We begin with two sequences, one for each partner.

Target, a ParB N-terminal domain-containing protein from Bacillota: MRKNKKFTFSVEEARWYGSNHKIEQWVHSFLTTIGNNRGFSDGLKLQKRYWLGPVLCDLNMFGRCCGPEDGLKYYEPLLNFEERVKKMQLSIRDGWEVPPLIVNHNKGKFELNDGNHRYEALRRLDIHMYWVIFWDSDNHLHTLKERIKR

Starting binder, a nanobody: QVQLQESGGGLVQAGGSLRLSCTVSGRNINRLTIGWFRQAAGKGREFVAAMIVSLFIAYHTDSVKGRFTISKDSAKNTMYLQMNSLKPEDTAVYYCAHTDSLSDPIPEERFYNWGQGTQVTVSS

A model of the two together, with the target as the first chain:
Amino acid sequence: MRKNKKFTFSVEEARWYGSNHKIEQWVHSFLTTIGNNRGFSDGLKLQKRYWLGPVLCDLNMFGRCCGPEDGLKYYEPLLNFEERVKKMQLSIRDGWEVPPLIVNHNKGKFELNDGNHRYEALRRLDIHMYWVIFWDSDNHLHTLKERIKR
Amino acid sequence: QVQLQESGGGLVQAGGSLRLSCTVSGRNINRLTIGWFRQAAGKGREFVAAMIVSLFIAYHTDSVKGRFTISKDSAKNTMYLQMNSLKPEDTAVYYCAHTDSLSDPIPEERFYNWGQGTQVTVSS
């Protein structure tokens, strides 16, 4: 029996899949295993999606959509959110190769679909740029070219 | 205890290339940010490039952008500085050092455990 290569879910791996036009395969493998976000993986499969990345982006281009703050799309109680983020900060300091963030683009608007705790942990560590995989339901990712190239 | 050792320096003609190595013992480089610095005769030490190793984030001083590339080999616990299109003004002793800081940018004073240095000489 053949066995698939075991994924590491590192930035280096994601960059290889991106440059080989296979980033969507990488994303689904991530979301259905260590990303633990099967609902998002299933939603992505409902129609054709367009992909860009991973690319190194200014984190100020978008914000969290999950957490304890008022007005966020997804609520998480303060204590749960803080515990998760603090554990991630420690893991990053211990050399964890943090997977790229996954961000929707829709007509110039962004939504951080996967990586809200990683986003916050990175920002608390004073990391201003990180690797992002963008997806769009329409073929409009070319419009990001000027905003990403710096 | 953490120790850093540079190698790969030498004499090269302008326009040439060299690859410097910084081999780390005593700690996994994924737990570190590793920087390259250089010091020309009679001048202060200046920043060249650094990498936050686990995050695969590298940055370079402006004068070397597009010519120098910092990279890693985790299996050898080694950081590299690939230097292309070398100029006489790149002549210096090159040092590597590390820090626990993840800040961007990282102040030079946060780096420690400096290696002994390796001489790079670029002739015209």
């Amino acid at each position: 029996m053949r066995k698939n290569k075991k994924f590491t879910f590192s930035v280096e791996e994601a960059r290889w899949y991106g440059s080989n036009h296979k980033i969507e395969q990488w994303v689904h493998s991530f979301l259905t295993t260590i990303g633990n976000n099967r609902g998002f993986s299933d939603g992505l499969k409902l129609q054709k999606r367009y992909w860009l990345g991973p690319v190194l982006c200014d984190l100020n281009m978008f914000g969290r959509c999950c957490g304890p703050e008022d007005g966020l799309k997804y609520y998480e109680p303060l204590l749960n959110f803080e515990e998760r983020v603090k554990k991630m900060q420690l893991s990053i300091r211990d050399g964890w190769e943090v997977p790229p963030l996954i961000v929707n683009h829709n007509k110039g608007k962004f939504e951080l679909n996967d990586g809200n705790h990683r986003y916050e942990a990175l920002r608390r560590l004073d990391i201003h740029m990180y690797w992002v995989i963008f997806w769009d339901s329409d073929n409009h990712l070319h419009t990001l070219k000027e905003r990403i190239k710096r | 205890q953490v120790q850093l050792q540079e190698s790969g320096g030498g004499l090269v003609q302008a326009g040439g290339s060299l690859r410097l190595s910084c081999t780390v013992s005593g700690r996994n480089i994924n737990r570190l940010t590793i920087g390259w610095f250089r010091q020309a005769a009679g001048k202060g030490r200046e920043f060249v490039a650094a990498m936050i190793v686990s995050l695969f984030i590298a940055y370079h001083t402006d004068s070397v952008k597009g010519r120098f590339t910092i990279s890693k080999d985790s299996a050898k616990n080694t950081m590299y500085l690939q230097m292309n299109s070398l100029k006489p003004e790149d002549t210096a002793v090159y040092y590597c050092a590390h820090t626990d800081s993840l800040s961007d940018p990282i102040p030079e004073e946060r780096f420690y455990n400096w290696g002994q240095g390796t001489q790079v000489t670029v002739s015209s």

Every structure and every effect on binding described here comes from a prediction model; none was measured in a laboratory.

Where does the starting binder sit? In the model, its CDR2 does most of the work. L55 lies among the target's I92, V98, I127 and Y130, and its backbone hydrogen-bonds to W131. F56 rests against V11, E12 and R15 on a target helix, I57 touches Y130, and S54 touches G95. From CDR1, N30 hydrogen-bonds to E97 and R31 forms a salt bridge with D94. Framework residue K72 pairs with E97, while CDR3 adds D100, whose backbone bonds to R93, and L102, which meets L125 and I127. So the site is a greasy patch with charged residues around it.

What happens if the CDR1 mutation N30H puts an aromatic ring where a small amide was? Predicted affinity decreases, and the parent sequence stays as it is. H30 does touch G95 and E97 and hydrogen-bonds to the backbone of G95, but K72 loses its salt bridge with E97. Losing that charge pairing may outweigh the new contacts.

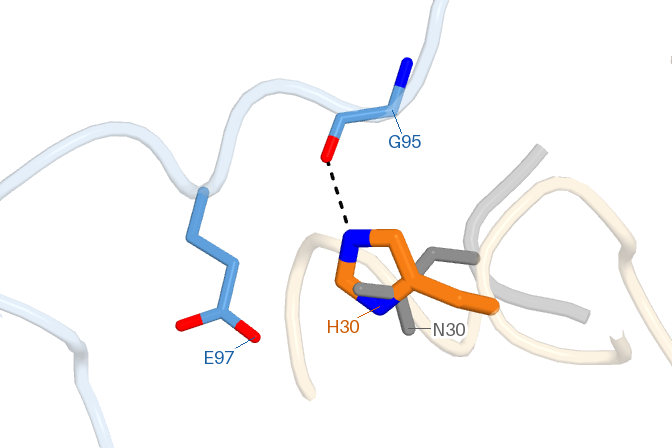
Close-up of N30H, with the old side chain in gray, the new one in orange and target residues G95 and E97 in blue. These views use one predicted model apiece and draw its polar contacts as dashes; the discussion ignores those that don't recur across predictions.

How much does the ring at position 56 in CDR2 matter? The mutation F56G removes it, and the candidate scores far below the parent sequence in silico, so F56 is kept. F56 had covered V11, E12 and R15. Glycine has no side chain to replace that contact, which probably explains the drop, although the model gives no firm placement for the variant.

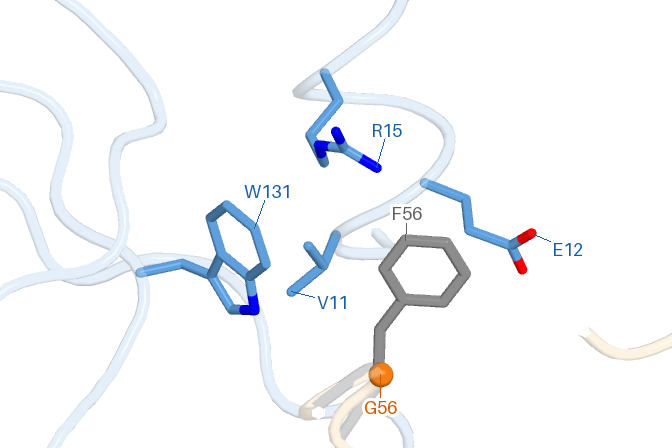
Close-up of F56G, laid onto the earlier design's pose, with target residues V11, E12, R15 and W131.

S54, also in CDR2, only touches G95. Would a slightly larger polar residue, through the mutation S54N, do more? This candidate outperforms its parent in silico, and N54 is carried forward. Its side chain hydrogen-bonds to the backbone of I92 and W96 and touches G95, W96 and E97. The longer amide probably reaches polar groups that serine could not.

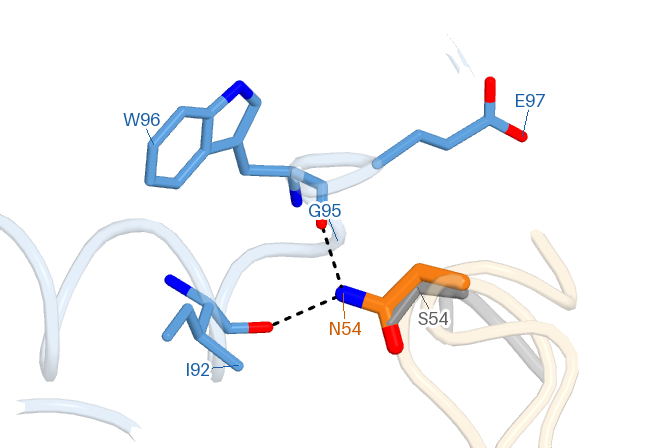
Close-up of S54N, with target residues I92, G95, W96 and E97.

Now take the new parent sequence and combine F56G with D100L in CDR3. Where does the score go? Predicted affinity is much lower, and neither mutation is kept. D100 had only a marginal contact with R93, whereas F56 still covered V11, E12 and R15. Losing the ring is the likelier cause, since F56G alone gave a similar result, but the share due to D100L is unknown.

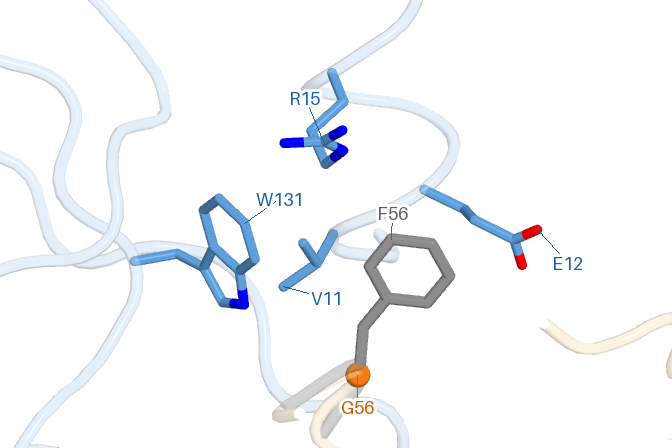
Close-up of F56G, laid onto the earlier design's pose, with target residues V11, E12, R15 and W131.

Could CDR2 take a charge and a bigger ring together, as N54K with F56W? In silico, this pair underperforms the parent sequence by a wide margin and is dropped. N54's bonds to the backbone of I92 and W96 are at stake, as is F56's cover over V11, E12 and R15. With no reliable pose, the two effects cannot be separated; tryptophan may simply be too large for the space phenylalanine fills.

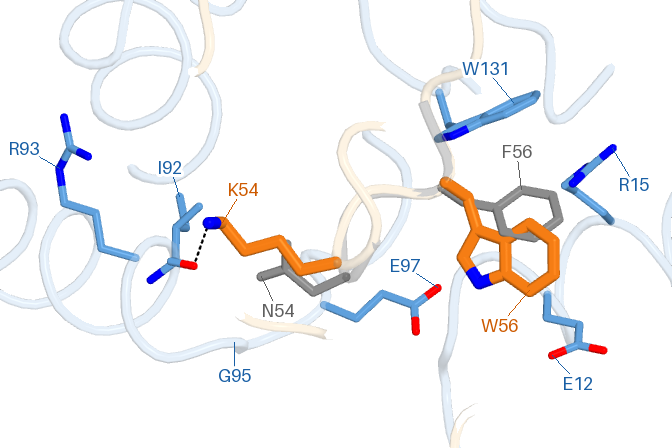
Close-up of N54K and F56W, with target residues E12, R15, I92, R93, G95, E97 and W131.

What if the same two positions become N54M and F56R, swapping which one is greasy and which is polar? Predicted affinity again falls sharply, and the parent sequence is unchanged. Methionine's side chain cannot offer the amide's hydrogen bonds to I92 and W96, a plausible part of the loss. How much arginine adds to it remains open.

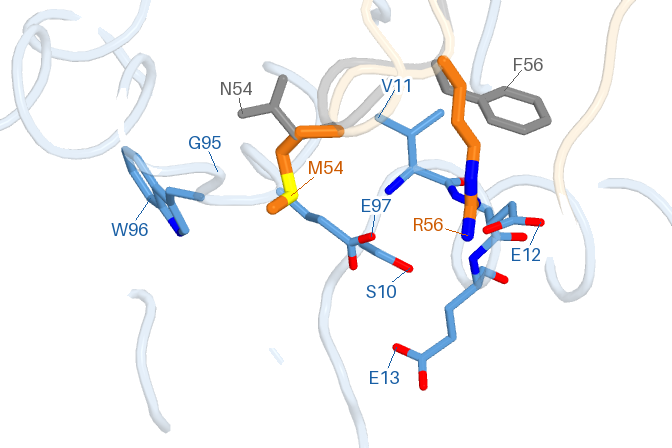
Close-up of N54M and F56R, laid onto the earlier design's pose, with target residues S10, V11, E12, E13, G95, W96 and E97.

Try N54K by itself, then: is lysine tolerable here when F56 is left alone? It scores far below the parent sequence in silico, so asparagine stays. Lysine is polar too, so polarity alone is not enough at this position. Its longer, charged side chain probably does not fit where the compact amide touches G95, W96 and E97.

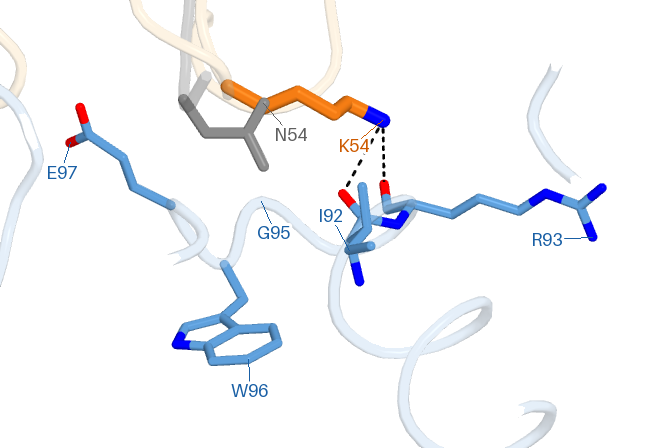
Close-up of N54K, with target residues I92, R93, G95, W96 and E97.

Turn to CDR3, where S101 and D104 have no steady contact with the target. Do the mutations S101R and D104G change anything? Predicted affinity increases, and both are carried forward. Neither new residue gains a steady contact of its own; the one listed gain is S103 touching D126. That is a thin explanation, and the two mutations cannot be credited separately.

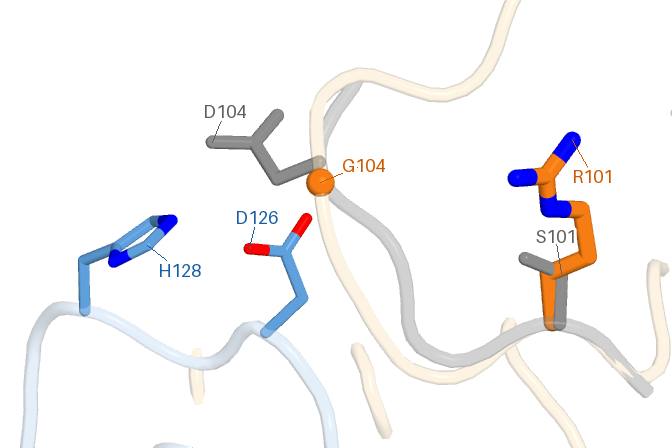
Close-up of S101R and D104G, with target residues D126 and H128.

Next come three mutations at once: L55P and F56Y in CDR2, and S103N in CDR3. Does the interface hold? This candidate's predicted affinity is far lower, and the parent sequence stands. L55 had filled the greasy patch while its backbone bonded to W131. Proline's rigid, altered backbone may disturb that arrangement, but the roles of F56Y and S103N are not isolated.

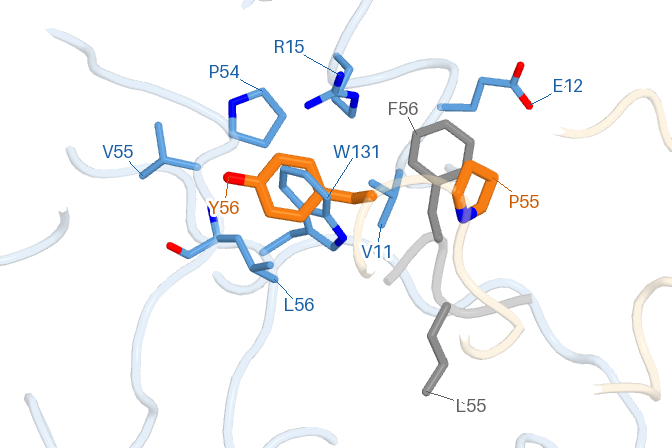
Close-up of L55P and F56Y, laid onto the earlier design's pose, with target residues V11, E12, R15, P54, V55, L56 and W131.

Suppose instead that L55M keeps a greasy side chain, F56E brings in a negative charge, and G104I adds bulk in CDR3. How does that score? Far below the parent sequence in silico, so all three are set aside. Swapping the ring that lay on V11 for a charged group is a likely cost, though the trio hides each member's share.

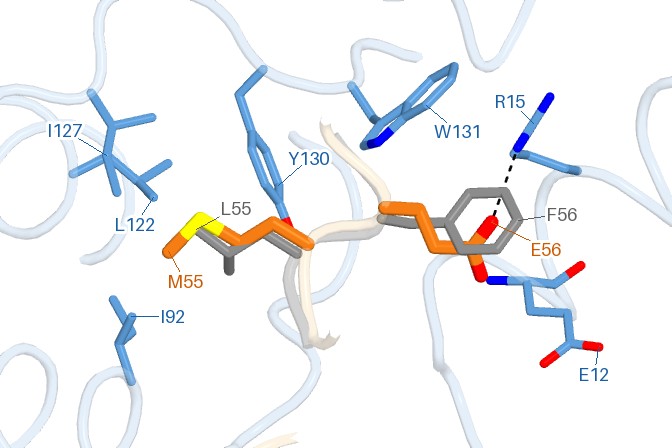
Close-up of L55M and F56E, with target residues E12, R15, I92, L122, I127, Y130 and W131.

And if the mutations avoid the main contacts, with I29L and L32Y in CDR1 and G104D in CDR3? Predicted affinity is essentially unchanged, and the parent sequence is retained. None of the three positions has a steady contact before or after. L55 loses its touch on I92 and L102 its touch on R93, small shifts that fit a flat result.

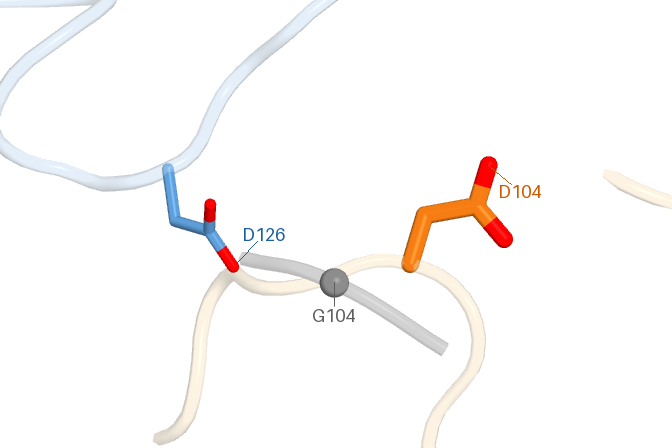
Close-up of G104D, with target residue D126.

Can two contact residues be trimmed to glycine, as N30G in CDR1 and L55G in CDR2? Predicted affinity drops by a large amount, and both original residues stay. N30 touched G95 and E97, but L55 reached I92, V98, L122, I127 and Y130. Emptying that greasy patch is probably the heavier loss, although the pair was not tested apart.

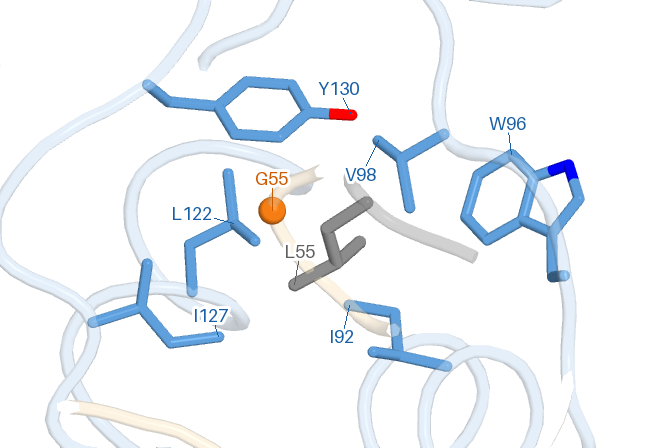
Close-up of L55G, laid onto the earlier design's pose, with target residues I92, W96, V98, L122, I127 and Y130.

Is a ring as good as leucine in that patch? The candidate pairs L55F with L102M in CDR3, and it underperforms the parent sequence in silico, though less severely than the glycine pair. F55 keeps I92, L122, I127, Y130 and the backbone bond to W131 but loses V98. Elsewhere, R31's salt bridge with D94 disappears, as does L102's contact with R93. The bulkier ring may force small shifts, but L102M could share the blame.

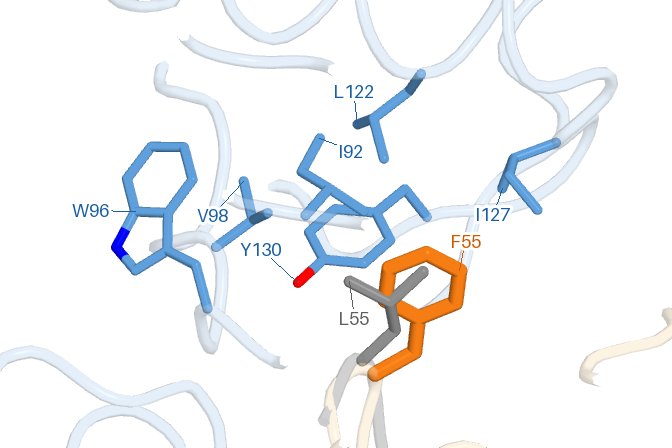
Close-up of L55F, with target residues I92, W96, V98, L122, I127 and Y130.

L55F returns with different company, N54M beside it and G104R in CDR3. What now? Predicted affinity is far lower, and the parent sequence is kept. Methionine again gives up the side-chain hydrogen bonds N54 makes to the backbone of I92 and W96, which may deepen the loss. G104R's part cannot be told.

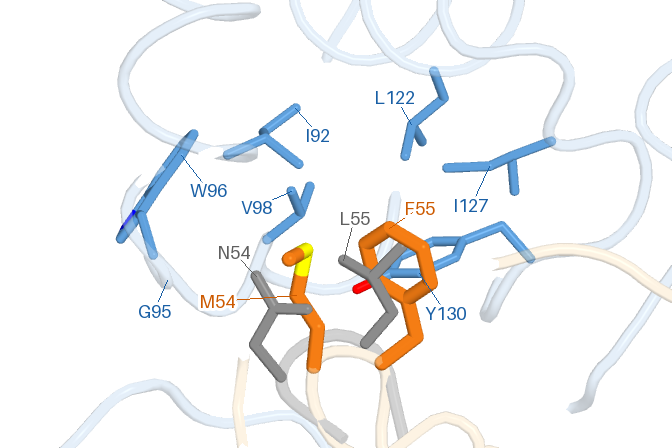
Close-up of N54M and L55F, with target residues I92, G95, W96, V98, L122, I127 and Y130.

Further along CDR3, I106, P107 and E108 have no steady contact with the target. What do I106Y, P107R and E108P do? Together they score above the parent sequence in silico and are carried forward. The new residues make no steady contact either, so the contacts do not explain the gain, and no single mutation can claim it.

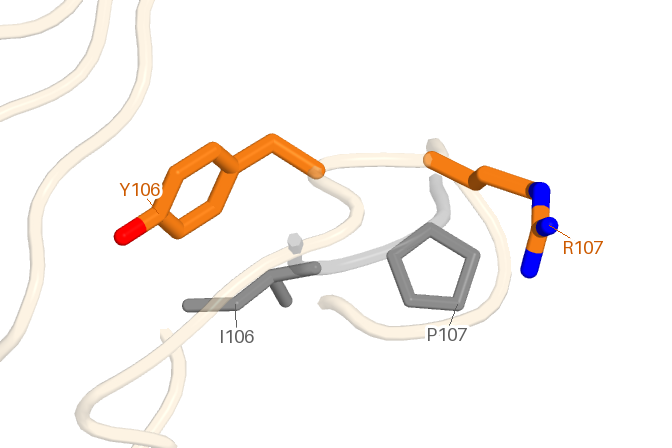
Close-up of I106Y and P107R, with no target residue close enough to be drawn.

Finally, what of three CDR2 mutations, I52L, N54Y and I57T? The candidate falls far below the parent sequence in predicted affinity, and none is adopted. N54's hydrogen bonds are at risk, and I57 had touched Y130. Tyrosine is much bulkier than asparagine and may not fit, though the other two mutations could contribute.

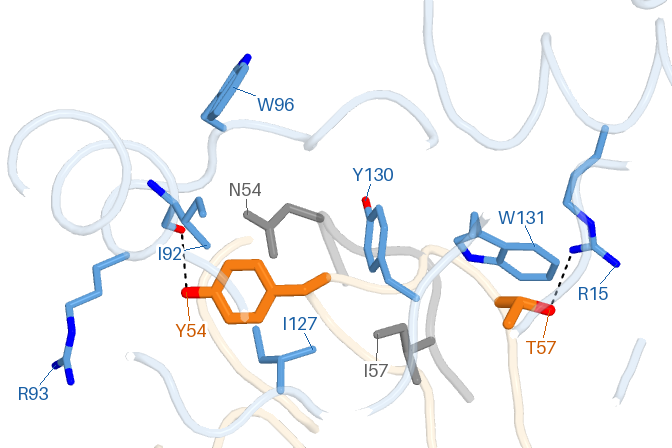
Close-up of N54Y and I57T, with target residues R15, I92, R93, W96, I127, Y130 and W131.

The best design is therefore the parent sequence that carries S54N, S101R, D104G, I106Y, P107R and E108P, and its predicted affinity is far higher than the starting binder's.

Final binder: QVQLQESGGGLVQAGGSLRLSCTVSGRNINRLTIGWFRQAAGKGREFVAAMIVNLFIAYHTDSVKGRFTISKDSAKNTMYLQMNSLKPEDTAVYYCAHTDRLSGPYRPERFYNWGQGTQVTVSS

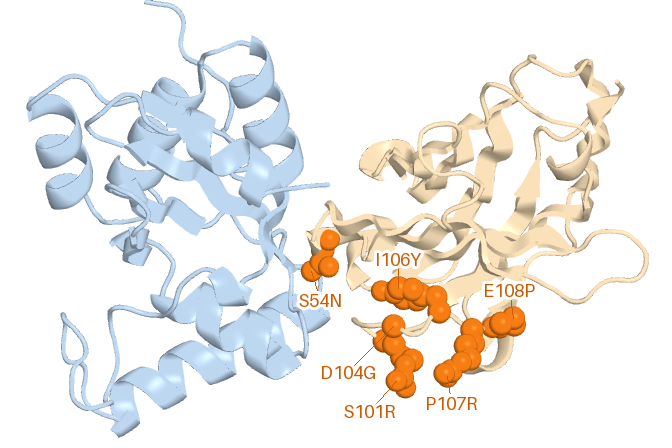
The whole final complex, with the target in pale blue, the binder in pale orange and the side chains that differ from the start as orange spheres.

What does this target want from a binder? The predictions favor a CDR2 that carries the interface. Position 54 suits a compact, neutral amide that can bond to the backbone of I92 and W96: serine is weaker, lysine alone is far worse, and methionine and tyrosine failed only in combinations. Position 56 wants a large aromatic side chain against V11, E12 and R15. Glycine is clearly poor there, while tryptophan, tyrosine, arginine and glutamate were never tried alone. Position 55 favors leucine in the greasy patch around I127 and Y130; every candidate that replaced it scored lower, always alongside other mutations. In CDR1, asparagine at 30 is preferred over histidine, and it is sensible to preserve the charge pairs from R31 to D94 and from K72 to E97. CDR3 positions away from the contacts tolerate change and sometimes reward it, for reasons the contacts do not show. The main things to avoid are losing the ring at 56 and putting a long charged side chain at 54.